# Editing an antibody Fv against a YdhG-like protein

The target is a YdhG-like domain-containing protein from Emticicia.

Target sequence: MNKYISIENFIESQEPLIATLMSQLRVTILNAHPKMIERFMFNTAMFGVKNEFCYFVVLKKNAGIEVGFHRGFQMSNEQGLLESKKRKFIHGVTFRDLEDFKKKEASFKEILQEAIILDDINEKSIFSEILQAGRKKKS

Starting Fv, numbered sequentially along each chain: VH: QVQLVQSGAEVKKPGASVKVSCKASGYDFLEAVIHWVRQAPGQGLEWMGWIGLLLDNENYAQKVQGRVTMTADTSTSTAYMDLRSLRSDDTAVYYCARGLGFHVLDVWGQGTTVTVSS VL: DIVMTQTPLSLSVTPGQPASISCKSSQSLLKSTRNNYVYWYLQKPGQPPQLLIYEVSKRASGVPDRFSGSGSGTDFTLKISRVEAEDVGIYYCMQLFGNTATFGQGTKVEIK

This is the structural model for those sequences.
């Protein structure tokens, strides 16, 4: 279904507390780098500098928002906030509400800076790397 | 080795439904999007939609909106495309494709021929 | 919906000669990002489509360097520097801007 046409429309369609949380997360991510790009794709917001590296997922029953990081498996997780949830590459940070965001905000900003550095130092997106790795395993 | 293996050919009458399966192997099914693309005899490729397990959502082409449902079973790594109220112009080969990074359709299934005739 | 218009629809090429296929979108694909999500596929006779080029100009794994893609905004081009017999088939461009994808009509490439 083509439910949403923009990130603004997506935010406006959420339950009020989720919309508030999403707006705060959006502003925080956009302010993390002067060249941060926001793109609405696959019915969600995606963010990146060179390549997209994170996106929003609204959790079931409006339990919060997960920010998924494409290179999560490469991130240090010194803050203990990144969760794999049995995913190989993508690890996410979950925020239940705005109070939870405020508690995690400083750590989340550190995680964002690590993701920005990973995006900058890698020539290819993680997905381009996966695509090319299949080539190296050909017999 | 990344593979998408689709169910076998189907012959249907107008008004019936068809459900095509696409079994994935060799990659993390949870982290990919599955696209469905069809091709009528002698015609070009027509995108039908995607289902995203990571994103817990789906999107369909306007032409098939209201007649199609795309689902997935993570326990069997299988995606499904269910097309209802079949018409003769739904006769086509139906492909599934892995959307790496969501949008790069890098691996395609072998195709499933669906013939709709009276 | 974004319409992708391919030209030519058919191309007959002497072996070893270059080929060029144009794809034009009905609207700019730079509208919300600096990345253009434009792809090229080859469908050889009797086979499923295969990815050649992703993100305008990046070659997929195993694709020879005689294939190159270029373009921005509304105008995109696939070039084959020296056409070989194995390059016969139908070439499709595709865009995936936002939530929906659309293919061009296809360009059939044949050897003279």

All structures and binding effects described here are computed predictions, not laboratory measurements.

## Around the target's R39 and F42

Trial 1. The starting Fv is the first template, the running best against which edits are judged. What follows from heavy-chain V33->M + heavy-chain F102->V + light-chain T33->W? The valine grazes target F42, the phenylalanine rests against target F42 and M46, and the threonine hydrogen-bonds to target R39.

Prediction: The variant scores far below the template and is dropped. It cannot be placed reliably on the target, so its contacts are unknown. Lost aromatic packing or crowding by the larger side chains could be responsible.

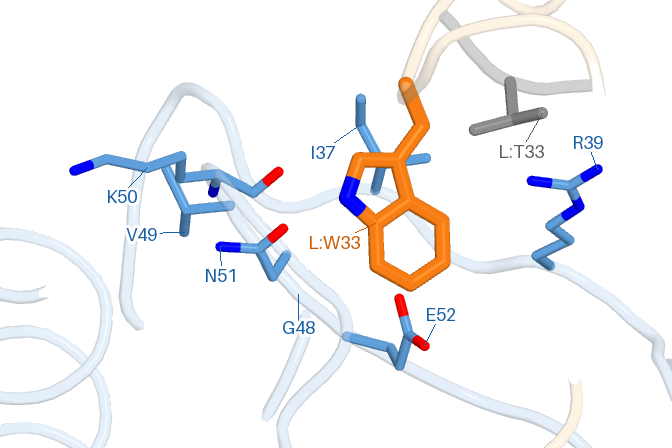
Light-chain T33->W near target I37, R39 and E52, with the old side chain gray, the new one orange and target residues blue. Dashes in these pictures mark polar contacts in a single prediction; the description keeps to bonds found in a majority of the models.

Trial 2. How does heavy-chain E58->W + light-chain Y37->V + light-chain Y54->V fare? The glutamate just reaches target N43. Light-chain Y37 lies against target R39 and M41 and hydrogen-bonds to E52, while light-chain Y54 meets target L131 and hydrogen-bonds to S128.

Prediction: This is a large predicted loss, and the template stays. No dependable binding pose emerges. Valine has neither the reach nor the hydroxyl of tyrosine, a plausible cause, although the new tryptophan may also contribute.

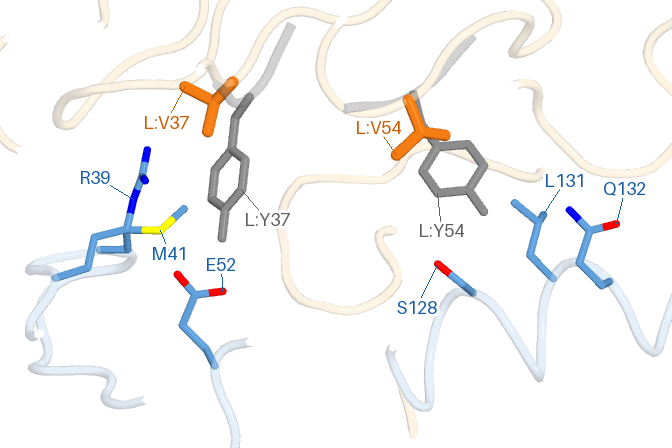
Light-chain Y37->V + Y54->V, overlaid on the template's pose, with target R39, M41, E52, S128 and L131.

## The target's N-terminus

Trial 3. Heavy-chain N57 hydrogen-bonds to the backbone of target F42. What does N57->D do?

Prediction: The variant is a better predicted binder and becomes the template. The aspartate forms a salt bridge with target K3 and a hydrogen bond with N43. Heavy-chain H103 gains contact with target M41, and light-chain G98 a backbone hydrogen bond with target F42, while some light-chain contacts with target S128 and R135 lapse. The likely benefit is a negative charge placed beside a lysine without extra bulk.

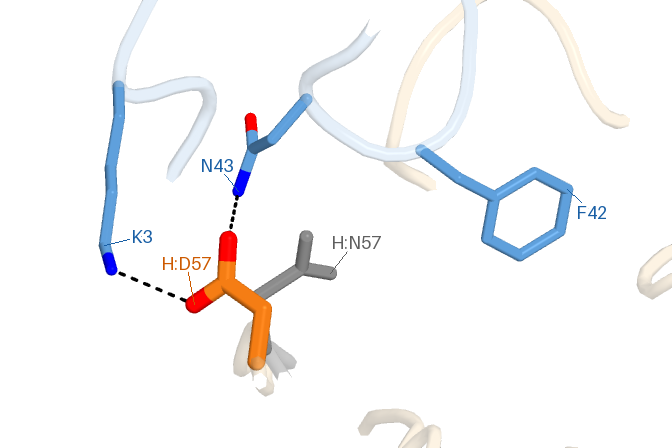
Heavy-chain N57->D with target K3, F42 and N43.

Trial 4. Light-chain T100 touches target M1. How does T100->Y compare?

Prediction: Predicted binding is essentially unchanged, so threonine stays. The tyrosine reaches target N2 as well as M1, and light-chain R34 picks up target K50. Chain ends are often mobile, which may make extra contact there worth little.

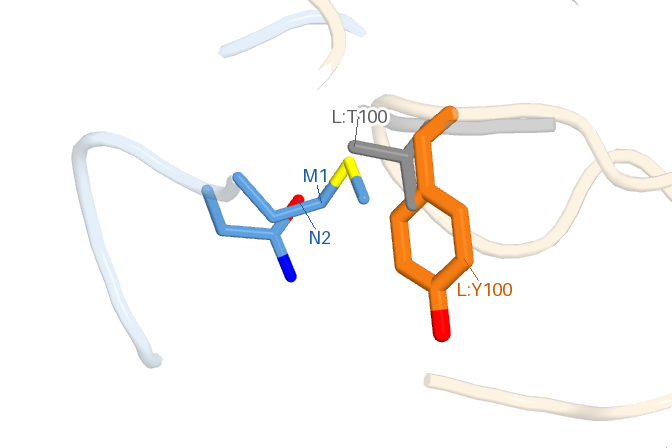
Light-chain T100->Y with target M1 and N2.

## The target's strands and adjoining loops

Trial 5. Heavy-chain L54 sits against target I90. What is the effect of L54->I?

Prediction: It scores about level with the template and is not adopted. Isoleucine keeps target I90 and adds Y55 and R87. These equally sized hydrophobic side chains apparently serve equally well, despite the difference in neighbors.

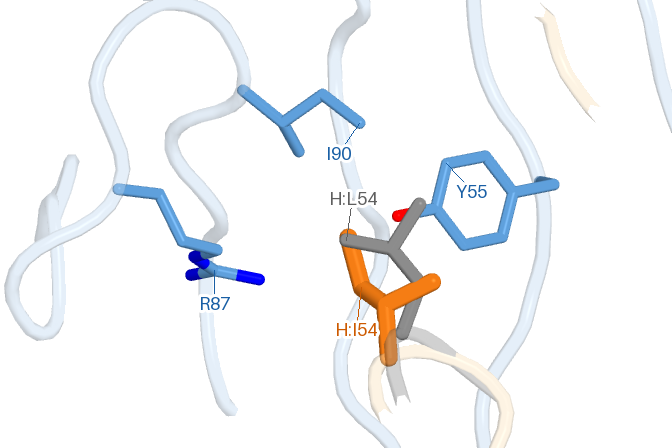
Heavy-chain L54->I with target Y55, R87 and I90.

Trial 6. What comes of heavy-chain G101->S + light-chain Y37->N + light-chain Y54->T? The glycine skims target F127. Light-chain Y37 now hydrogen-bonds to target R39 and E52 and touches M41, while light-chain Y54 contacts target L131 and hydrogen-bonds to Q132.

Prediction: The variant is far inferior by the score and is discarded. Its position on the target is uncertain. Small polar groups may be unable to span the distance the tyrosines cover, but the serine's effect cannot be separated out.

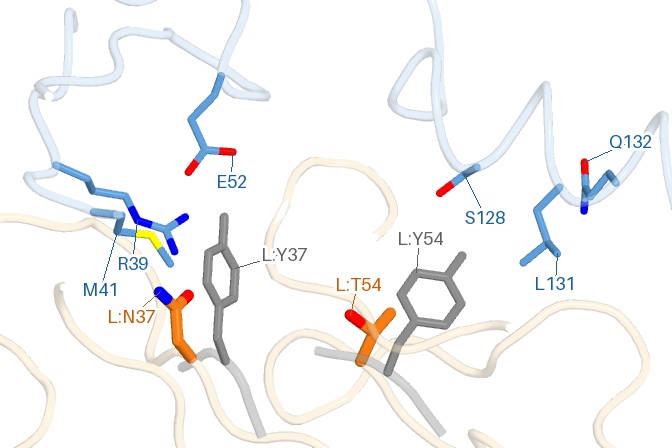
Light-chain Y37->N + Y54->T with target R39, M41, E52, L131 and Q132.

Trial 7. Light-chain R34 makes only glancing contact with target I37. What happens when R34->E reverses its charge?

Prediction: There is no appreciable predicted change, and arginine is retained. Glutamate finds no lasting partner. Light-chain T33 and S61 gain contacts with target I37 and R135 respectively, while light-chain G98 loses its bond to target F42. In this template the position seems too loosely engaged for charge to matter.

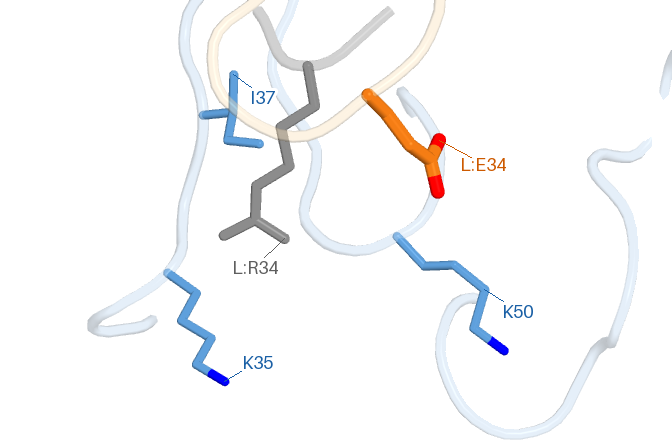
Light-chain R34->E with target K35, I37 and K50.

Trial 8. Heavy-chain W50 lies against target F42, heavy-chain L54 meets target I90, and heavy-chain G101 brushes target F127. How does W50->L + L54->Y + G101->Y turn out?

Prediction: Predicted binding is reduced, so none of the edits is kept. Heavy-chain Y54 contacts target Y55 and I90, and heavy-chain Y101 reaches target H70, I90, F127 and I130. However, heavy-chain L50 and H35 no longer hold target F42. Uncovering that ring may cost more than the added packing returns.

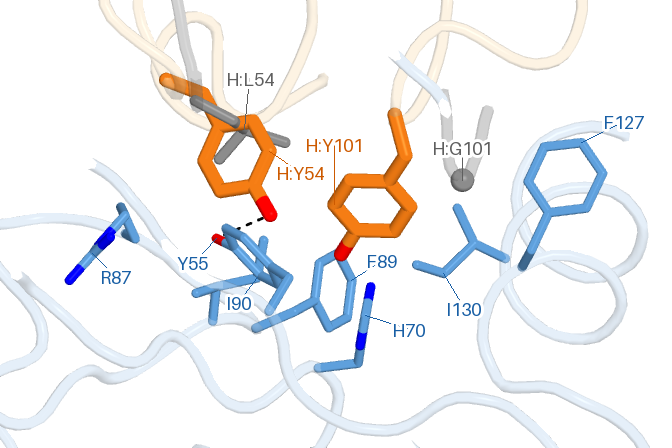
Heavy-chain L54->Y + G101->Y with target Y55, H70, I90, F127 and I130.

Trial 9. Light-chain S32 hydrogen-bonds to the backbone of target E38. What does S32->I bring?

Prediction: It gives a poorer predicted binder, and the template stands. Isoleucine makes no persistent target contact, and heavy-chain H103 loses target M41. The edit probably gives up a polar interaction without finding a hydrophobic surface in exchange.

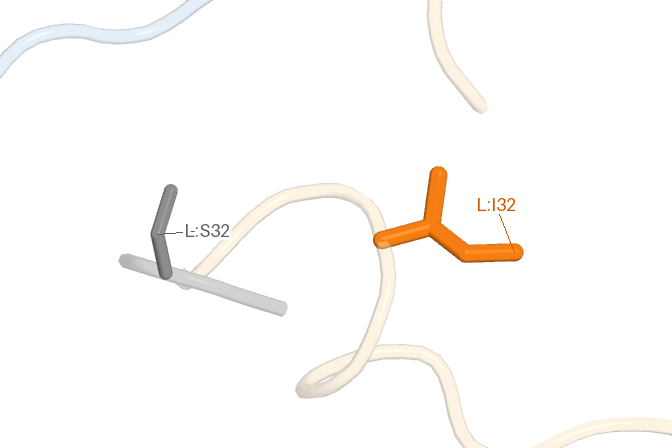
Light-chain S32->I, with the template overlaid on the variant's pose.

Trial 10. Heavy-chain W50 rests on target F42. What results from W50->M alone?

Prediction: Predicted binding is sharply reduced, so tryptophan remains. Methionine still touches target F42, but the backbone bond from light-chain G98 to that residue disappears. A flexible side chain probably cannot replace the broad, rigid indole in shaping this pocket. The milder loss with leucine in trial 8 might reflect compensation by its companion edits.

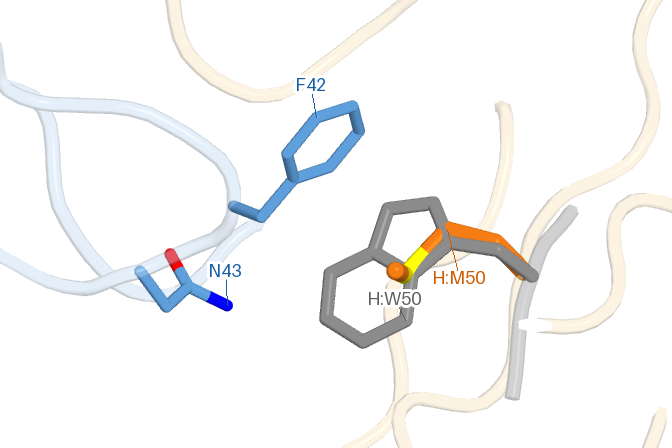
Heavy-chain W50->M with target F42 and N43.

## The CDR3 loops and their neighbors

Trial 11. Heavy-chain V104 lies at the limit of contact with target L131. How does V104->I fare?

Prediction: It scores above the template and replaces it. Isoleucine still only grazes target L131. Light-chain Y54 regains packing against target S128, while heavy-chain H103 loses target M41 and light-chain Y37 its hydrogen bond to target R39. These contacts do not readily explain the gain.

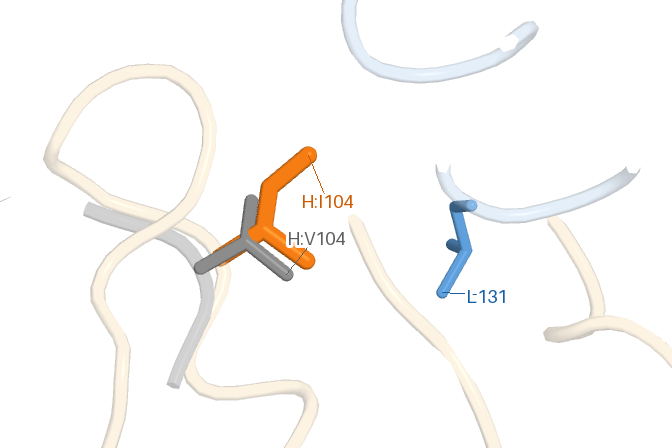
Heavy-chain V104->I with target L131.

Trial 12. Light-chain L96 borders target F42. Does L96->I alter predicted binding?

Prediction: The two are roughly equal by the score, and leucine stays. Isoleucine touches target M41 as well as F42. Light-chain S61 gains hydrogen bonds to target Q132 and R135, while light-chain R34 loses its bond to target K50. Either isomer seems to supply an adequate nonpolar wall.

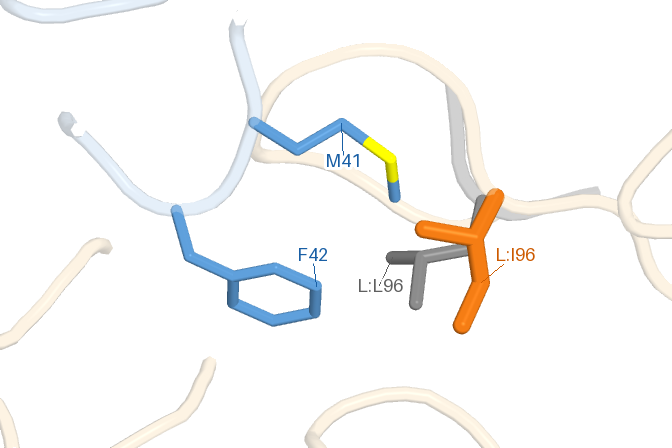
Light-chain L96->I with target M41 and F42.

Trial 13. What is expected of heavy-chain L30->Y + heavy-chain L100->D + light-chain Y54->K? Heavy-chain L30 skims target K85, K86 and R87, and heavy-chain L100 nestles among target F127, I130 and L131. The light-chain tyrosine contacts target L131 and hydrogen-bonds to S128.

Prediction: The variant is a far poorer predicted binder and is set aside. No trustworthy pose is obtained. Placing charges against a hydrophobic helix face would carry a desolvation cost, a likely explanation, though no edit is isolated here.

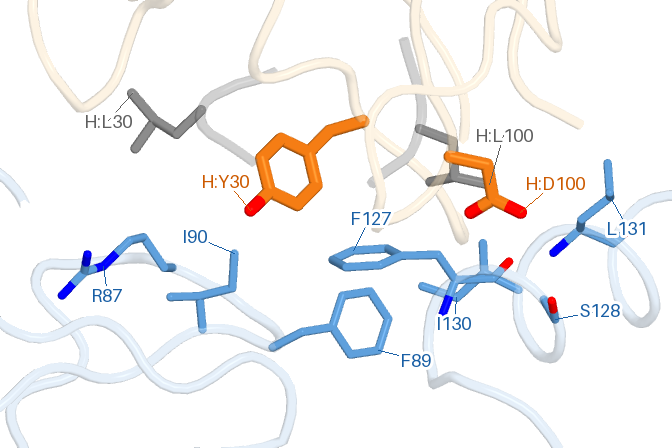
Heavy-chain L30->Y + L100->D, overlaid on the template's pose, with target R87, F127, I130 and L131.

Trial 14. What is the result of heavy-chain F102->W + light-chain K31->Y + light-chain S32->K? The phenylalanine contacts target F42, M46 and Y55. The lysine has no consistent partner, and the serine now only brushes target I37.

Prediction: Predicted binding is improved, and all three edits enter the template. The tryptophan keeps the same partners. Light-chain Y31 lies along target E38 and R39 and hydrogen-bonds to the E38 backbone, while light-chain K32 makes only marginal contact. Heavy-chain E31, L54 and D57 also gain packing. A fuller pocket and a new hold on the target's strand may both help, but their shares are unknown.

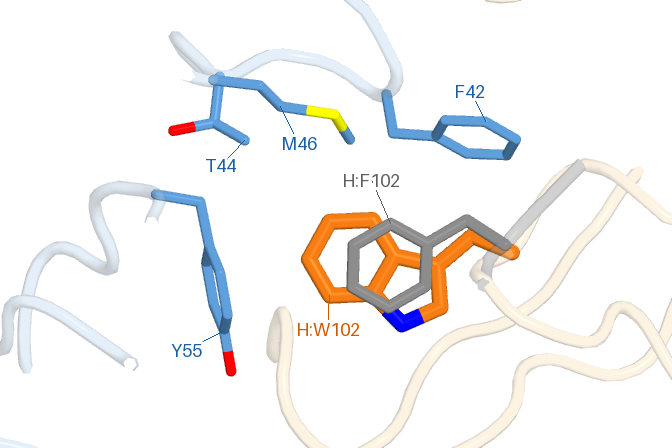
Heavy-chain F102->W with target F42, T44, M46 and Y55.

## The target's N43, E52 and helix face

Trial 15. Heavy-chain E58 scarcely reaches target N43. What does E58->T do?

Prediction: The variant scores about the same as the template and is not carried forward. Threonine is just as peripheral, which probably explains the indifference. Heavy-chain D57 loses packing against target N43, and light-chain S61 a hydrogen bond to target Q132, without evident cost.

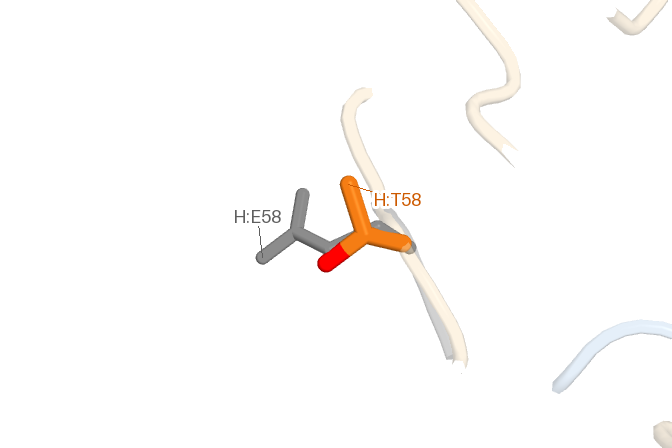
Close-up of heavy-chain E58->T.

Trial 16. How does heavy-chain W50->F + light-chain R34->K + light-chain Y37->F compare? The tryptophan contacts target F42. The arginine now forms a salt bridge with target E52, hydrogen-bonds to the G48 and K50 backbones, and touches I37 and N51. The tyrosine meets target R39 and M41 and hydrogen-bonds to E52.

Prediction: A large predicted loss leaves the template in place. Heavy-chain F50 still meets target F42, but heavy-chain H35 does not. Light-chain K34 touches target R39 and keeps the K50 bond, while light-chain F37 retains only target M41. Neither bonds to target E52. The smaller ring and the broken polar network could each contribute, conservative as the edits look.

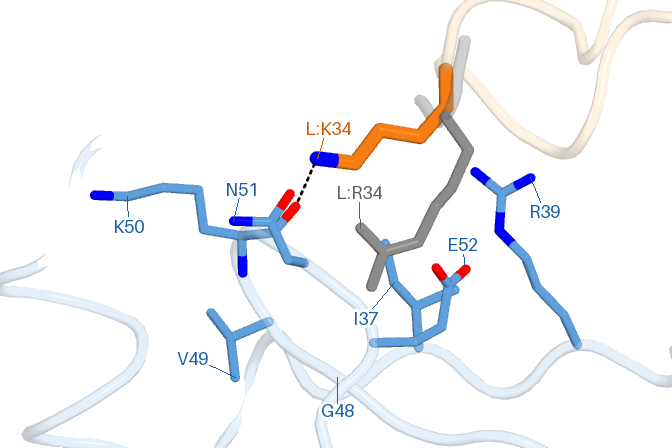
Light-chain R34->K with target R39, G48, K50 and E52.

Trial 17. Heavy-chain L100 sits among target F127, I130 and L131. What follows from L100->Y?

Prediction: The variant is inferior by the score, so leucine is kept. Tyrosine has the same partners, and heavy-chain I104 settles against target L131. However, heavy-chain H35 loses target F42 and light-chain S61 a bond to target Q132. The bulkier ring may nudge the binder away from these other contacts.

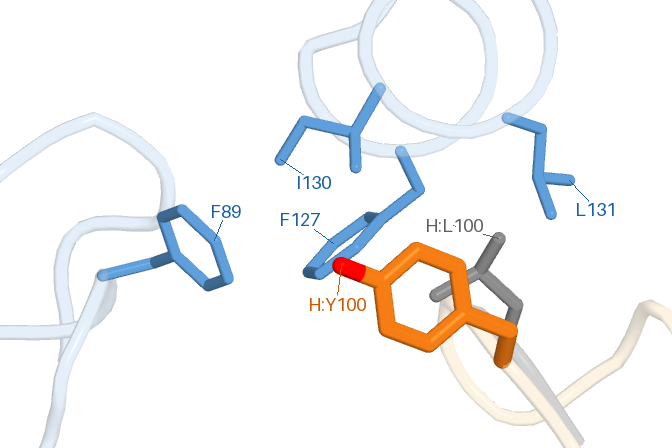
Heavy-chain L100->Y with target F89, F127, I130 and L131.

## The whole interface

The best design comes from trial 14 and is a far better predicted binder than the start. It carries heavy-chain N57->D + F102->W + V104->I and light-chain K31->Y + S32->K.

Final Fv: VH: QVQLVQSGAEVKKPGASVKVSCKASGYDFLEAVIHWVRQAPGQGLEWMGWIGLLLDDENYAQKVQGRVTMTADTSTSTAYMDLRSLRSDDTAVYYCARGLGWHILDVWGQGTTVTVSS VL: DIVMTQTPLSLSVTPGQPASISCKSSQSLLYKTRNNYVYWYLQKPGQPPQLLIYEVSKRASGVPDRFSGSGSGTDFTLKISRVEAEDVGIYYCMQLFGNTATFGQGTKVEIK

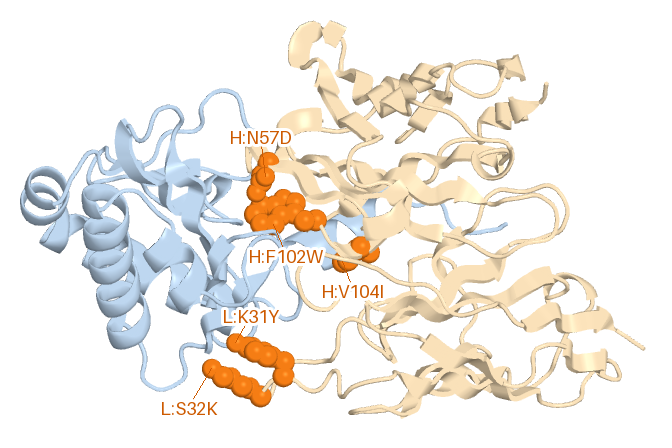
The final complex, with the target pale blue, the binder pale orange and side chains that differ from the start as orange spheres.

The predictions favor a hydrophobic enclosure for target F42, built from heavy-chain H35, W50, L55, W102 and H103 and light-chain L96. The clearest preference there is tryptophan at heavy-chain 50. Beside the pocket, they favor aspartate at heavy-chain 57, facing target K3. At the target helix bearing F127, I130 and L131, they favor aliphatic side chains: leucine at heavy-chain 100 and isoleucine at 104.

Polar contacts flank this core. Light-chain Y31, Y37 and Y54 combine packing with hydrogen bonds to target E38, E52 and S128 respectively, though each is tested only alongside other edits. Light-chain R34, dispensable in an earlier template, ends up paired with target E52. Heavy-chain D28 and E31, never edited, hold the target backbone around K88.

Swapping leucine for isoleucine or adding contact at the target's N-terminus offers little predicted benefit. The predictions argue against shrinking heavy-chain W50 or enlarging heavy-chain L100 and, less directly, against trimming light-chain Y37 and Y54 or introducing charges against the helix's hydrophobic face.